# A nanobody against a Streptomyces recombinase domain

The target is a resolvase/invertase-type recombinase catalytic domain from Streptomyces sp. NBS 14/10. Its binding site is a largely hydrophobic surface formed by a helix, a neighbouring strand and adjoining loops. All structures and binding effects described here are computed, not measured.

Target sequence: MSLGRTYQVDRYGIYERLSRVTEASTSIERQDEACRVEVRRRNGRVVGVWTDEGVSGAKPPLERPGMRELLDHVMGMDALMVWKIDRIARSFLGFAEIVKKLDDHNVALISATEPVDMSGPTGR

Starting nanobody: EVQLAESGGGLVEPGGSLRLSCAASGRAIRILLMGWGRQAPGKQRELVATIAIDGSTDYVDSVKGRFTISRDNAKNTVYLQMNSLKPEDTAVYYCNAIYVAPGGRLGFSWGQGTQVTVSS

Predicted complex (target, then binder):
């Protein structure tokens, strides 16, 4: 084992979701491209991509095949990248469940298109 | 990071009510969601209610109609009004927050918990 340290988040998973399969290649391609650009900007590398095609954002995240498989691999990543937060869930409880599970494993959640420091509530 | 302090737990008879409070501190960050979870003896901790900054709420089915989450923006505090309490509601109740941490990452914090016991 090297005596050096990993400087920051370097292993990224990507999660992609599309509600309608008929547009999957175009929409998934754009999600994938945006996520990969942001991973590169952060000097990271993509270690896995998990996709749920034809899956509504209203479906509980833990009932989605791609998300379930992703969660089996959280120990292999430092962060999960999504195009937009709504790829994770459309309900607040569903979103909170995923954030909790990622936090339990010290996996960051990052949006490729929504700056996290700019995407929060405006109630300073 | 966000520090959370719960209060308001206690012993109550079935059918009774309690109001839990949770104050958030650590003003250097933004809080996106606050909520409540609970952990009954021998069970996994479960999320039960959440509230967004715009006031939108969400609940698990087992508490819908009986529990109401609310917040006071001026005090940076969330409340859980628990009515029609049942023995099954006995648990340690934990406040939680999802927030933007330094560096822009999303964080998740739990409070220390407050005991709610529903017993004859």
């Amino acid at each position: 084992m090297s005596l050096g340290r990993t400087y920051q988040v370097d292993r990224y998973g990507i999660y992609e979701r599309l509600s309608r399969v008929t547009e999957a290649s175009t929409s998934i391609e754009r999600q994938d491209e945006a996520c990969r650009v942001e991973v590169r900007r952060r000097n990271g590398r993509v270690v896995g991509v998990w996709t749920d095609e034809g899956v509504s954002g209203a479906k509980p995240p833990l009932e989605r095949p791609g998300m379930r498989e992703l969660l089996d691999h959280v120990m292999g990543m430092d962060a999960l990248m999504v195009w937009k937060i709504d790829r994770i869930a459309r309900s607040f409880l569903g979103f909170a469940e995923i954030v909790k599970k990622l936090d339990d494993h010290n996996v960051a959640l990052i949006s490729a298109t929504e700056p996290v420091d700019m995407s929060g509530p405006t109630g300073r | 990071e966000v520090q959370l302090a719960e209060s308001g737990g206690g012993l109550v008879e079935p059918g009774g009510s309690l109001r839990l409070s949770c104050a958030a501190s650590g003003r250097a960050i933004r809080i996106l969601l606050m909520g409540w979870g609970r952990q009954a003896p021998g069970k996994q901790r479960e999320l039960v209610a959440t509230i967004a900054i715009d006031g939108s709420t969400d609940y698990v089915d087992s508490v819908k109609g009986r529990f109401t989450i609310s917040r006071d923006n001026a005090k940076n505090t969330v409340y859980l009004q628990m009515n029609s309490l049942k023995p099954e509601d006995t648990a340690v109740y934990y406040c939680n927050a999802i927030y933007v941490a330094p560096g822009g990452r999303l964080g998740f914090s739990w409070g220390q918990g407050t005991q709610v016991t529903v017993s004859s």

Residues are numbered sequentially along each chain, without an antibody numbering scheme. Each design edits the reference, meaning the best binder so far.

## The strand and the start of the helix

The first edit is R105Y in the binder's CDR3, where arginine packs against target A108. The binder carrying it is predicted to outperform the starting design by a wide margin, and becomes the reference. The pose shifts: tyrosine packs on target A108 and I110 and hydrogen-bonds to target Y12 and R42, while the backbone of binder G103 also bonds to R42. An aromatic ring probably suits this nonpolar strand surface better than a flexible, charged chain.

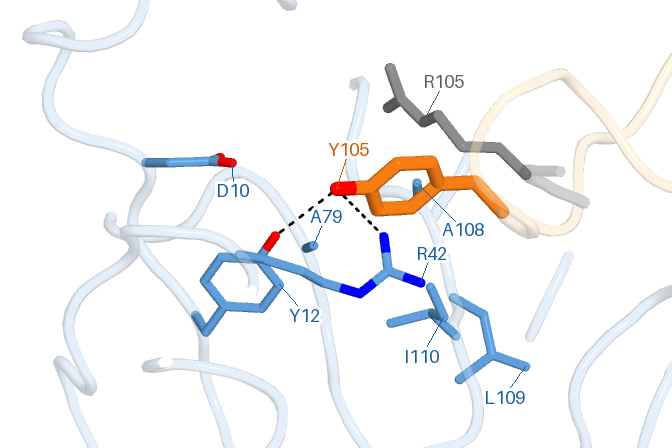
R105Y, with the old side chain gray, the new one orange and target residues blue, including Y12, R42, A108 and I110. Here and below, any dashes link polar atoms that lie close in one sampled model; the text goes by what most predictions agree on, which may be fewer bonds.

Binder D58, in CDR2, rests on target L93 and hydrogen-bonds to its backbone. Consider D58I, which is expected to worsen binding greatly. The pose shifts, and isoleucine only grazes target R90. A carboxylate can accept hydrogen bonds from the exposed amides at the start of a helix, whereas a hydrocarbon cannot, which plausibly explains the loss.

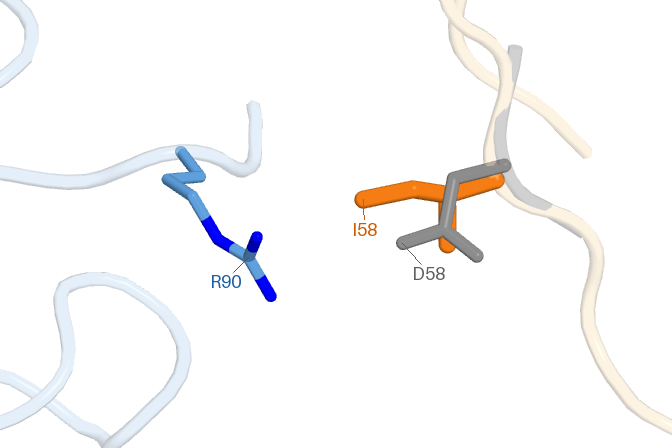
D58I near target R90, with the old binder laid onto the new pose.

The next design combines D58N, Y59W, I98V and P102A. In the reference, D58 bonds to target L93, Y59 brushes it, I98 packs on target F95, A96 and V99, and P102 has no steady contact. In this variant, predicted binding is much weaker. No reliable pose emerges, so there are no new contacts to interpret and no single edit can be blamed.

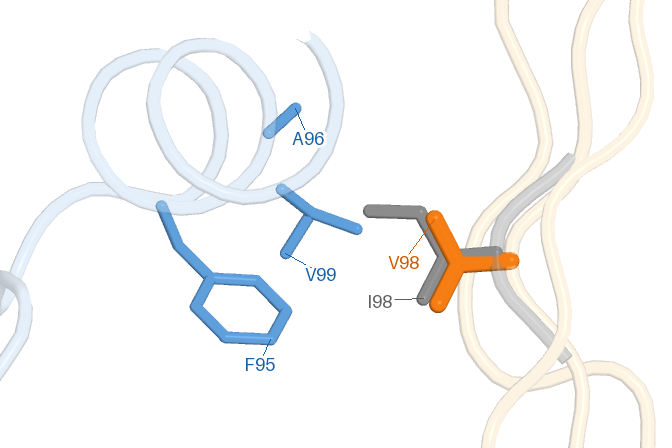
I98V beside target F95, A96 and V99, with the variant laid onto the earlier design's pose.

## The margins of the interface

G107K adds a side chain in CDR3 where glycine just reaches target V99. The computed verdict is a gain, and this design becomes the reference. Lysine only skims target V99 and A108, though binder Y105 now also packs on target A79. Replacing a flexible glycine may steady the loop, but the contacts do not establish this.

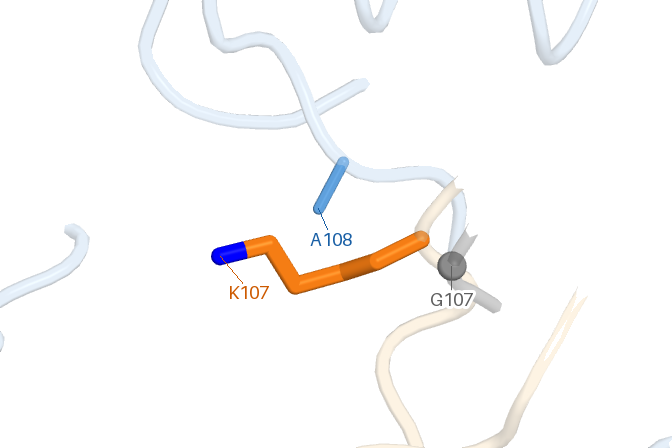
G107K beside target A108.

I53N changes a CDR2 residue with no steady target contact. According to the prediction, it makes the binder no better or worse at holding the target, and the reference stays. Asparagine finds no lasting partner either, which probably explains the tolerance.

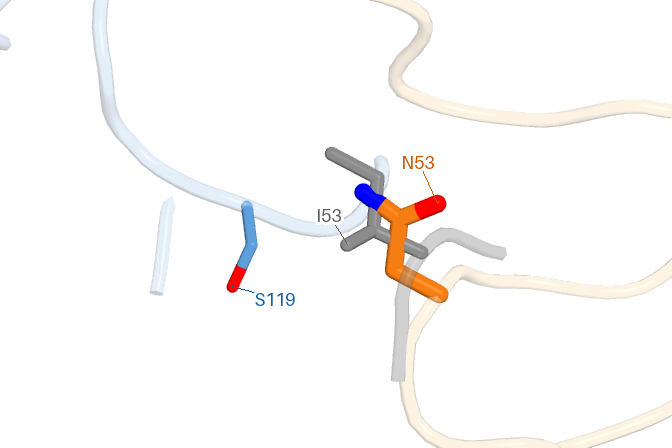
I53N near target S119.

R30S shortens a CDR1 residue that has no steady contact in the reference. The binder carrying it is predicted to fall far short of the reference. Serine makes no contact either, but elsewhere binder S56 and D58 lose interactions with target F92, and Y105 leaves target A79. The effect appears indirect, and the contacts do not reveal its cause.

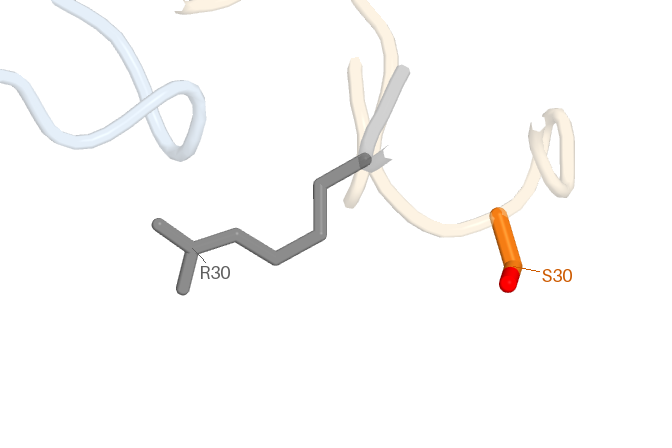
R30S, with the old binder laid onto the new pose and no target residue close enough to draw.

Consider R30S together with L33I, A101L and K107G. Of the old residues, L33 packs on target F92 and F95, K107 skims target V99 and A108, and R30 and A101 have no steady partners. The combination is expected to worsen binding sharply. Isoleucine keeps both phenylalanine contacts and adds target M118, while the other three new residues make no steady contact. Binder S56 and D58 again lose interactions with F92. The design repeats R30S and undoes G107K, either of which could account for a decline.

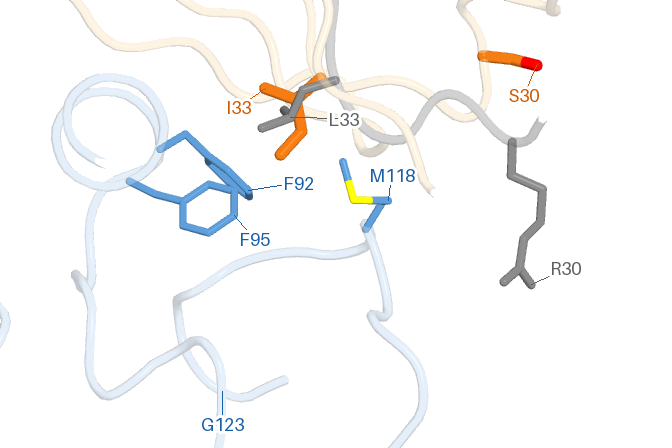
L33I and R30S, with target F92, F95 and M118.

## The patch around the strand

Binder Y105 now packs on target V9, A79, A108 and I110 and hydrogen-bonds to target Y12 and R42. In the Y105E variant, modelled binding is much weaker than in the reference. Glutamate retains only the A108 and I110 contacts and forms no salt bridge with R42. The likely cost is less packing, compounded by a charge on a nonpolar surface.

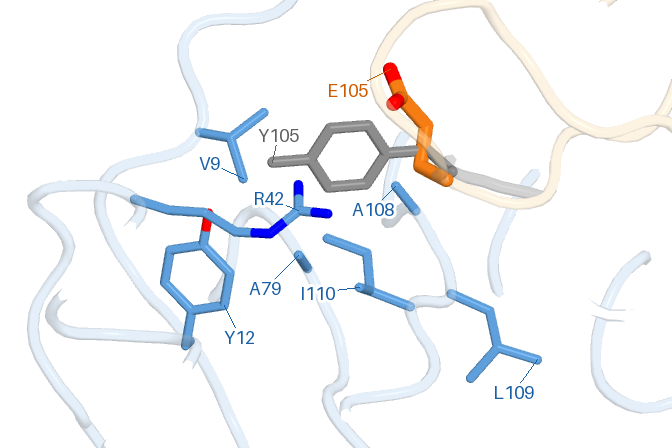
Y105E among target V9, Y12, R42, A79, A108 and I110.

Another design combines T50S, D58E, Y105R and L106P. Binder T50 packs on target F92 and L93, D58 bonds to both their backbones, and Y105 fills its patch. Binder L106 packs on target F95, L109 and V116 and shares a backbone hydrogen bond with L109. The predicted result is a large loss. In a shifted pose, serine scarcely reaches F92, glutamate rests on target S91, and arginine turns to target D103 and N106. Proline still packs on L109 but, lacking an amide hydrogen, makes no backbone bond. Several anchors change together, so their costs cannot be separated.

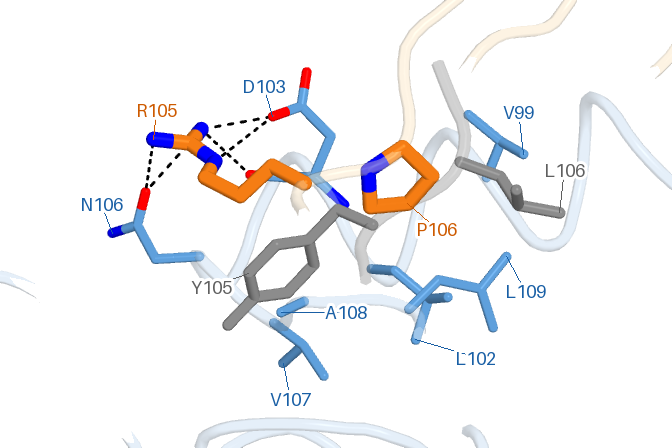
Y105R and L106P near target D103, N106, A108 and L109, with the old binder laid onto the new pose.

Y105F removes only the hydroxyl that bonds to target Y12 and R42. According to the prediction, the binder holds the target about as well as before, and tyrosine is retained. Phenylalanine keeps all four packing partners without either hydrogen bond, suggesting that the ring supplies most of the benefit.

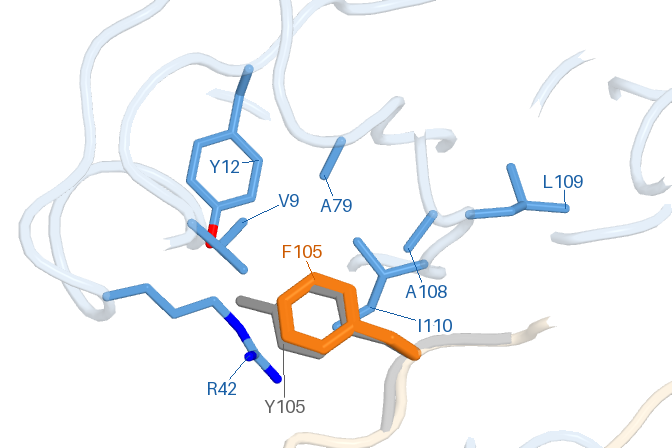
Y105F among target V9, Y12, R42, A79, A108 and I110.

Y105A removes both the hydroxyl and the ring that covers target V9, A79, A108 and I110. The binder carrying it is predicted to underperform the reference. Alanine reaches only I110, consistent with a need to fill the patch. Its loss is milder than glutamate's, so leaving space here seems less costly than introducing that charge.

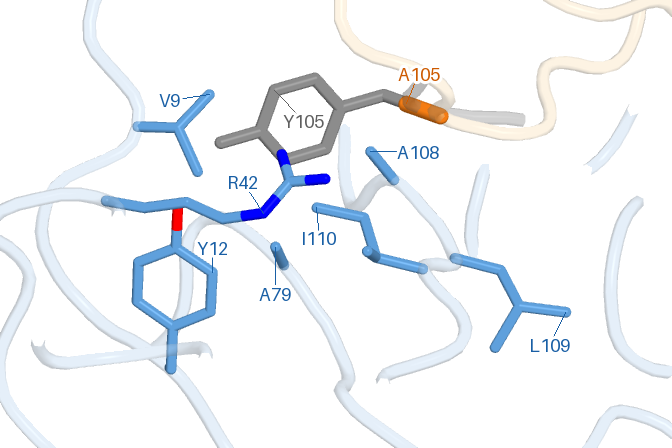
Y105A with target V9, A79, A108 and I110.

## The helix face and its flanks

Binder I98, in CDR3, sits against target F95, A96 and V99. Consider I98M, which is expected to weaken binding greatly. Methionine keeps only F95, and the hydrogen bonds from binder D58 to target F92 and from binder Y105 to target Y12 disappear. Hydrophobicity alone seems insufficient: the compact, branched isoleucine probably fits the helix better.

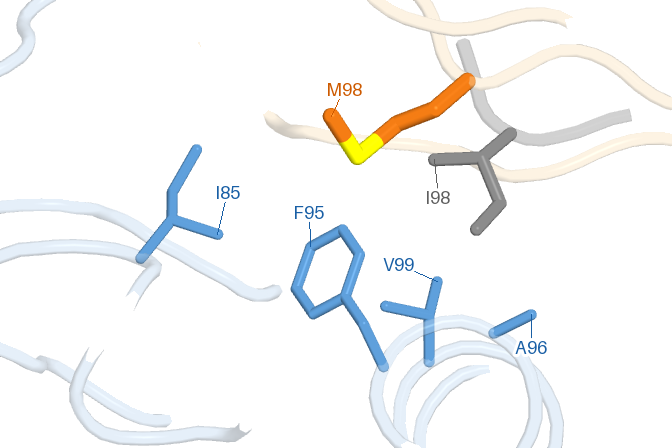
I98M against target I85, F95, A96 and V99.

The next design carries L32F, I53L, A101L and L106M. Binder L32, in CDR1, touches target V116, while I53 and A101 have no steady contacts. Binder L106 packs on target F95, L109 and V116 and pairs with the L109 backbone. In this variant, predicted binding is stronger, and all four edits enter the reference.

Phenylalanine spreads across target I85, F95, M118 and S119. Methionine keeps F95, L109 and the backbone bond, and neither new leucine makes steady contact. Binder K107 gains a salt bridge to target D103 and a hydrogen bond to target N106. Broader packing and these polar contacts may both help, but no edit's contribution is isolated.

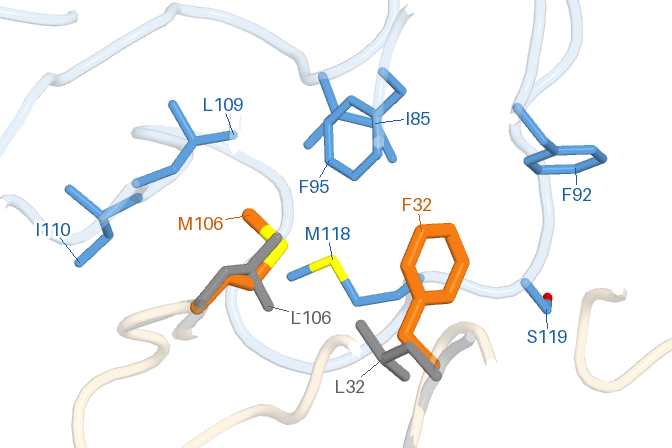
L106M and L32F with target I85, F95, L109, M118 and S119.

## The two ends of the site

Y105S replaces the ring on target V9, A79, A108 and I110 with a small polar group. The computed outcome is a loss. Serine only brushes target A108, L109 and I110, and binder K107 loses its bond to target N106. A hydroxyl on so short a side chain apparently cannot substitute for the ring's packing.

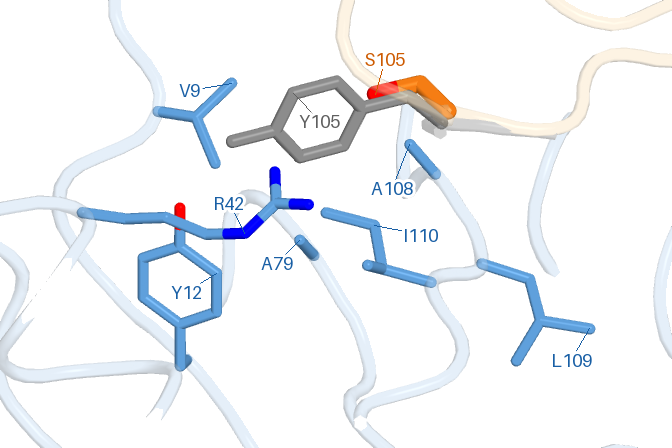
Y105S with target Y12, R42, A108, L109 and I110.

D58V replaces the aspartate bonded to the backbones of target F92 and L93. According to the prediction, the binder becomes far worse at holding the target. Valine packs on both residues but bonds to neither, and binder S56 leaves F92. As with isoleucine, nonpolar contact seems a poor exchange for capping the helix.

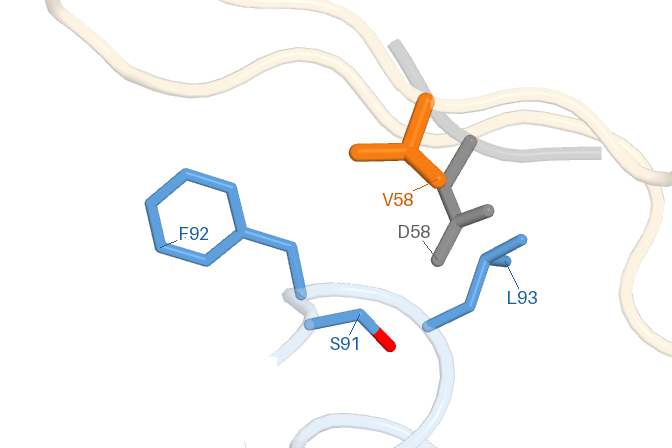
D58V beside target S91, F92 and L93.

F32W, L33Y, D58E and G103I each enlarge a binder residue. F32 covers target I85, F95, M118 and S119, L33 packs on target F92 and F95, D58 caps the helix, and G103 bonds through its backbone to target R42. The binder carrying these edits is predicted to trail the reference by far. Tryptophan keeps only I85 and M118, while the other three preserve their positions' contacts, including the helix cap. Binder Y105 and K107 lose their hydrogen bonds. Crowding is possible, but the responsible edit is unknown.

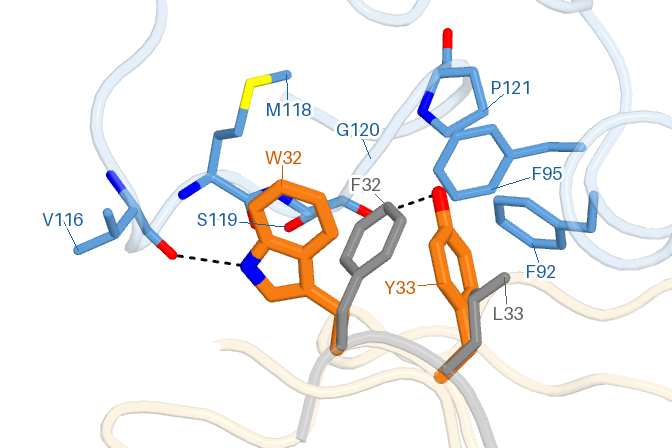
F32W and L33Y with target F92, F95, V116, M118 and S119.

## The whole interface

The best design carries L32F, I53L, A101L, R105Y, L106M and G107K. It has a confidently modelled interface and is predicted to bind far better than the start.

Final nanobody: EVQLAESGGGLVEPGGSLRLSCAASGRAIRIFLMGWGRQAPGKQRELVATIALDGSTDYVDSVKGRFTISRDNAKNTVYLQMNSLKPEDTAVYYCNAIYVLPGGYMKFSWGQGTQVTVSS

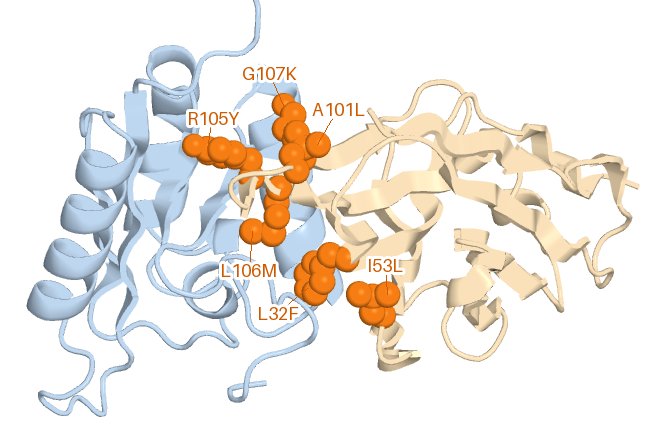
The final complex, with the target pale blue, the binder pale orange and side chains that differ from the start as orange spheres.

The predictions favor three anchors on the binder: aspartate at 58 to cap the target helix at F92 and L93, isoleucine at 98 against target F95, A96 and V99, and tyrosine or phenylalanine at 105 over target V9, A79, A108 and I110. They also favor lysine over glycine at 107, and keeping R30 despite its lack of steady contact. Binder F32 and M106 add hydrophobic packing around target F95, though they are supported only as part of a group of edits.

The substitutions to avoid, on these predictions, are aliphatic side chains at 58, methionine at 98, serine at 30, and small or charged residues at 105.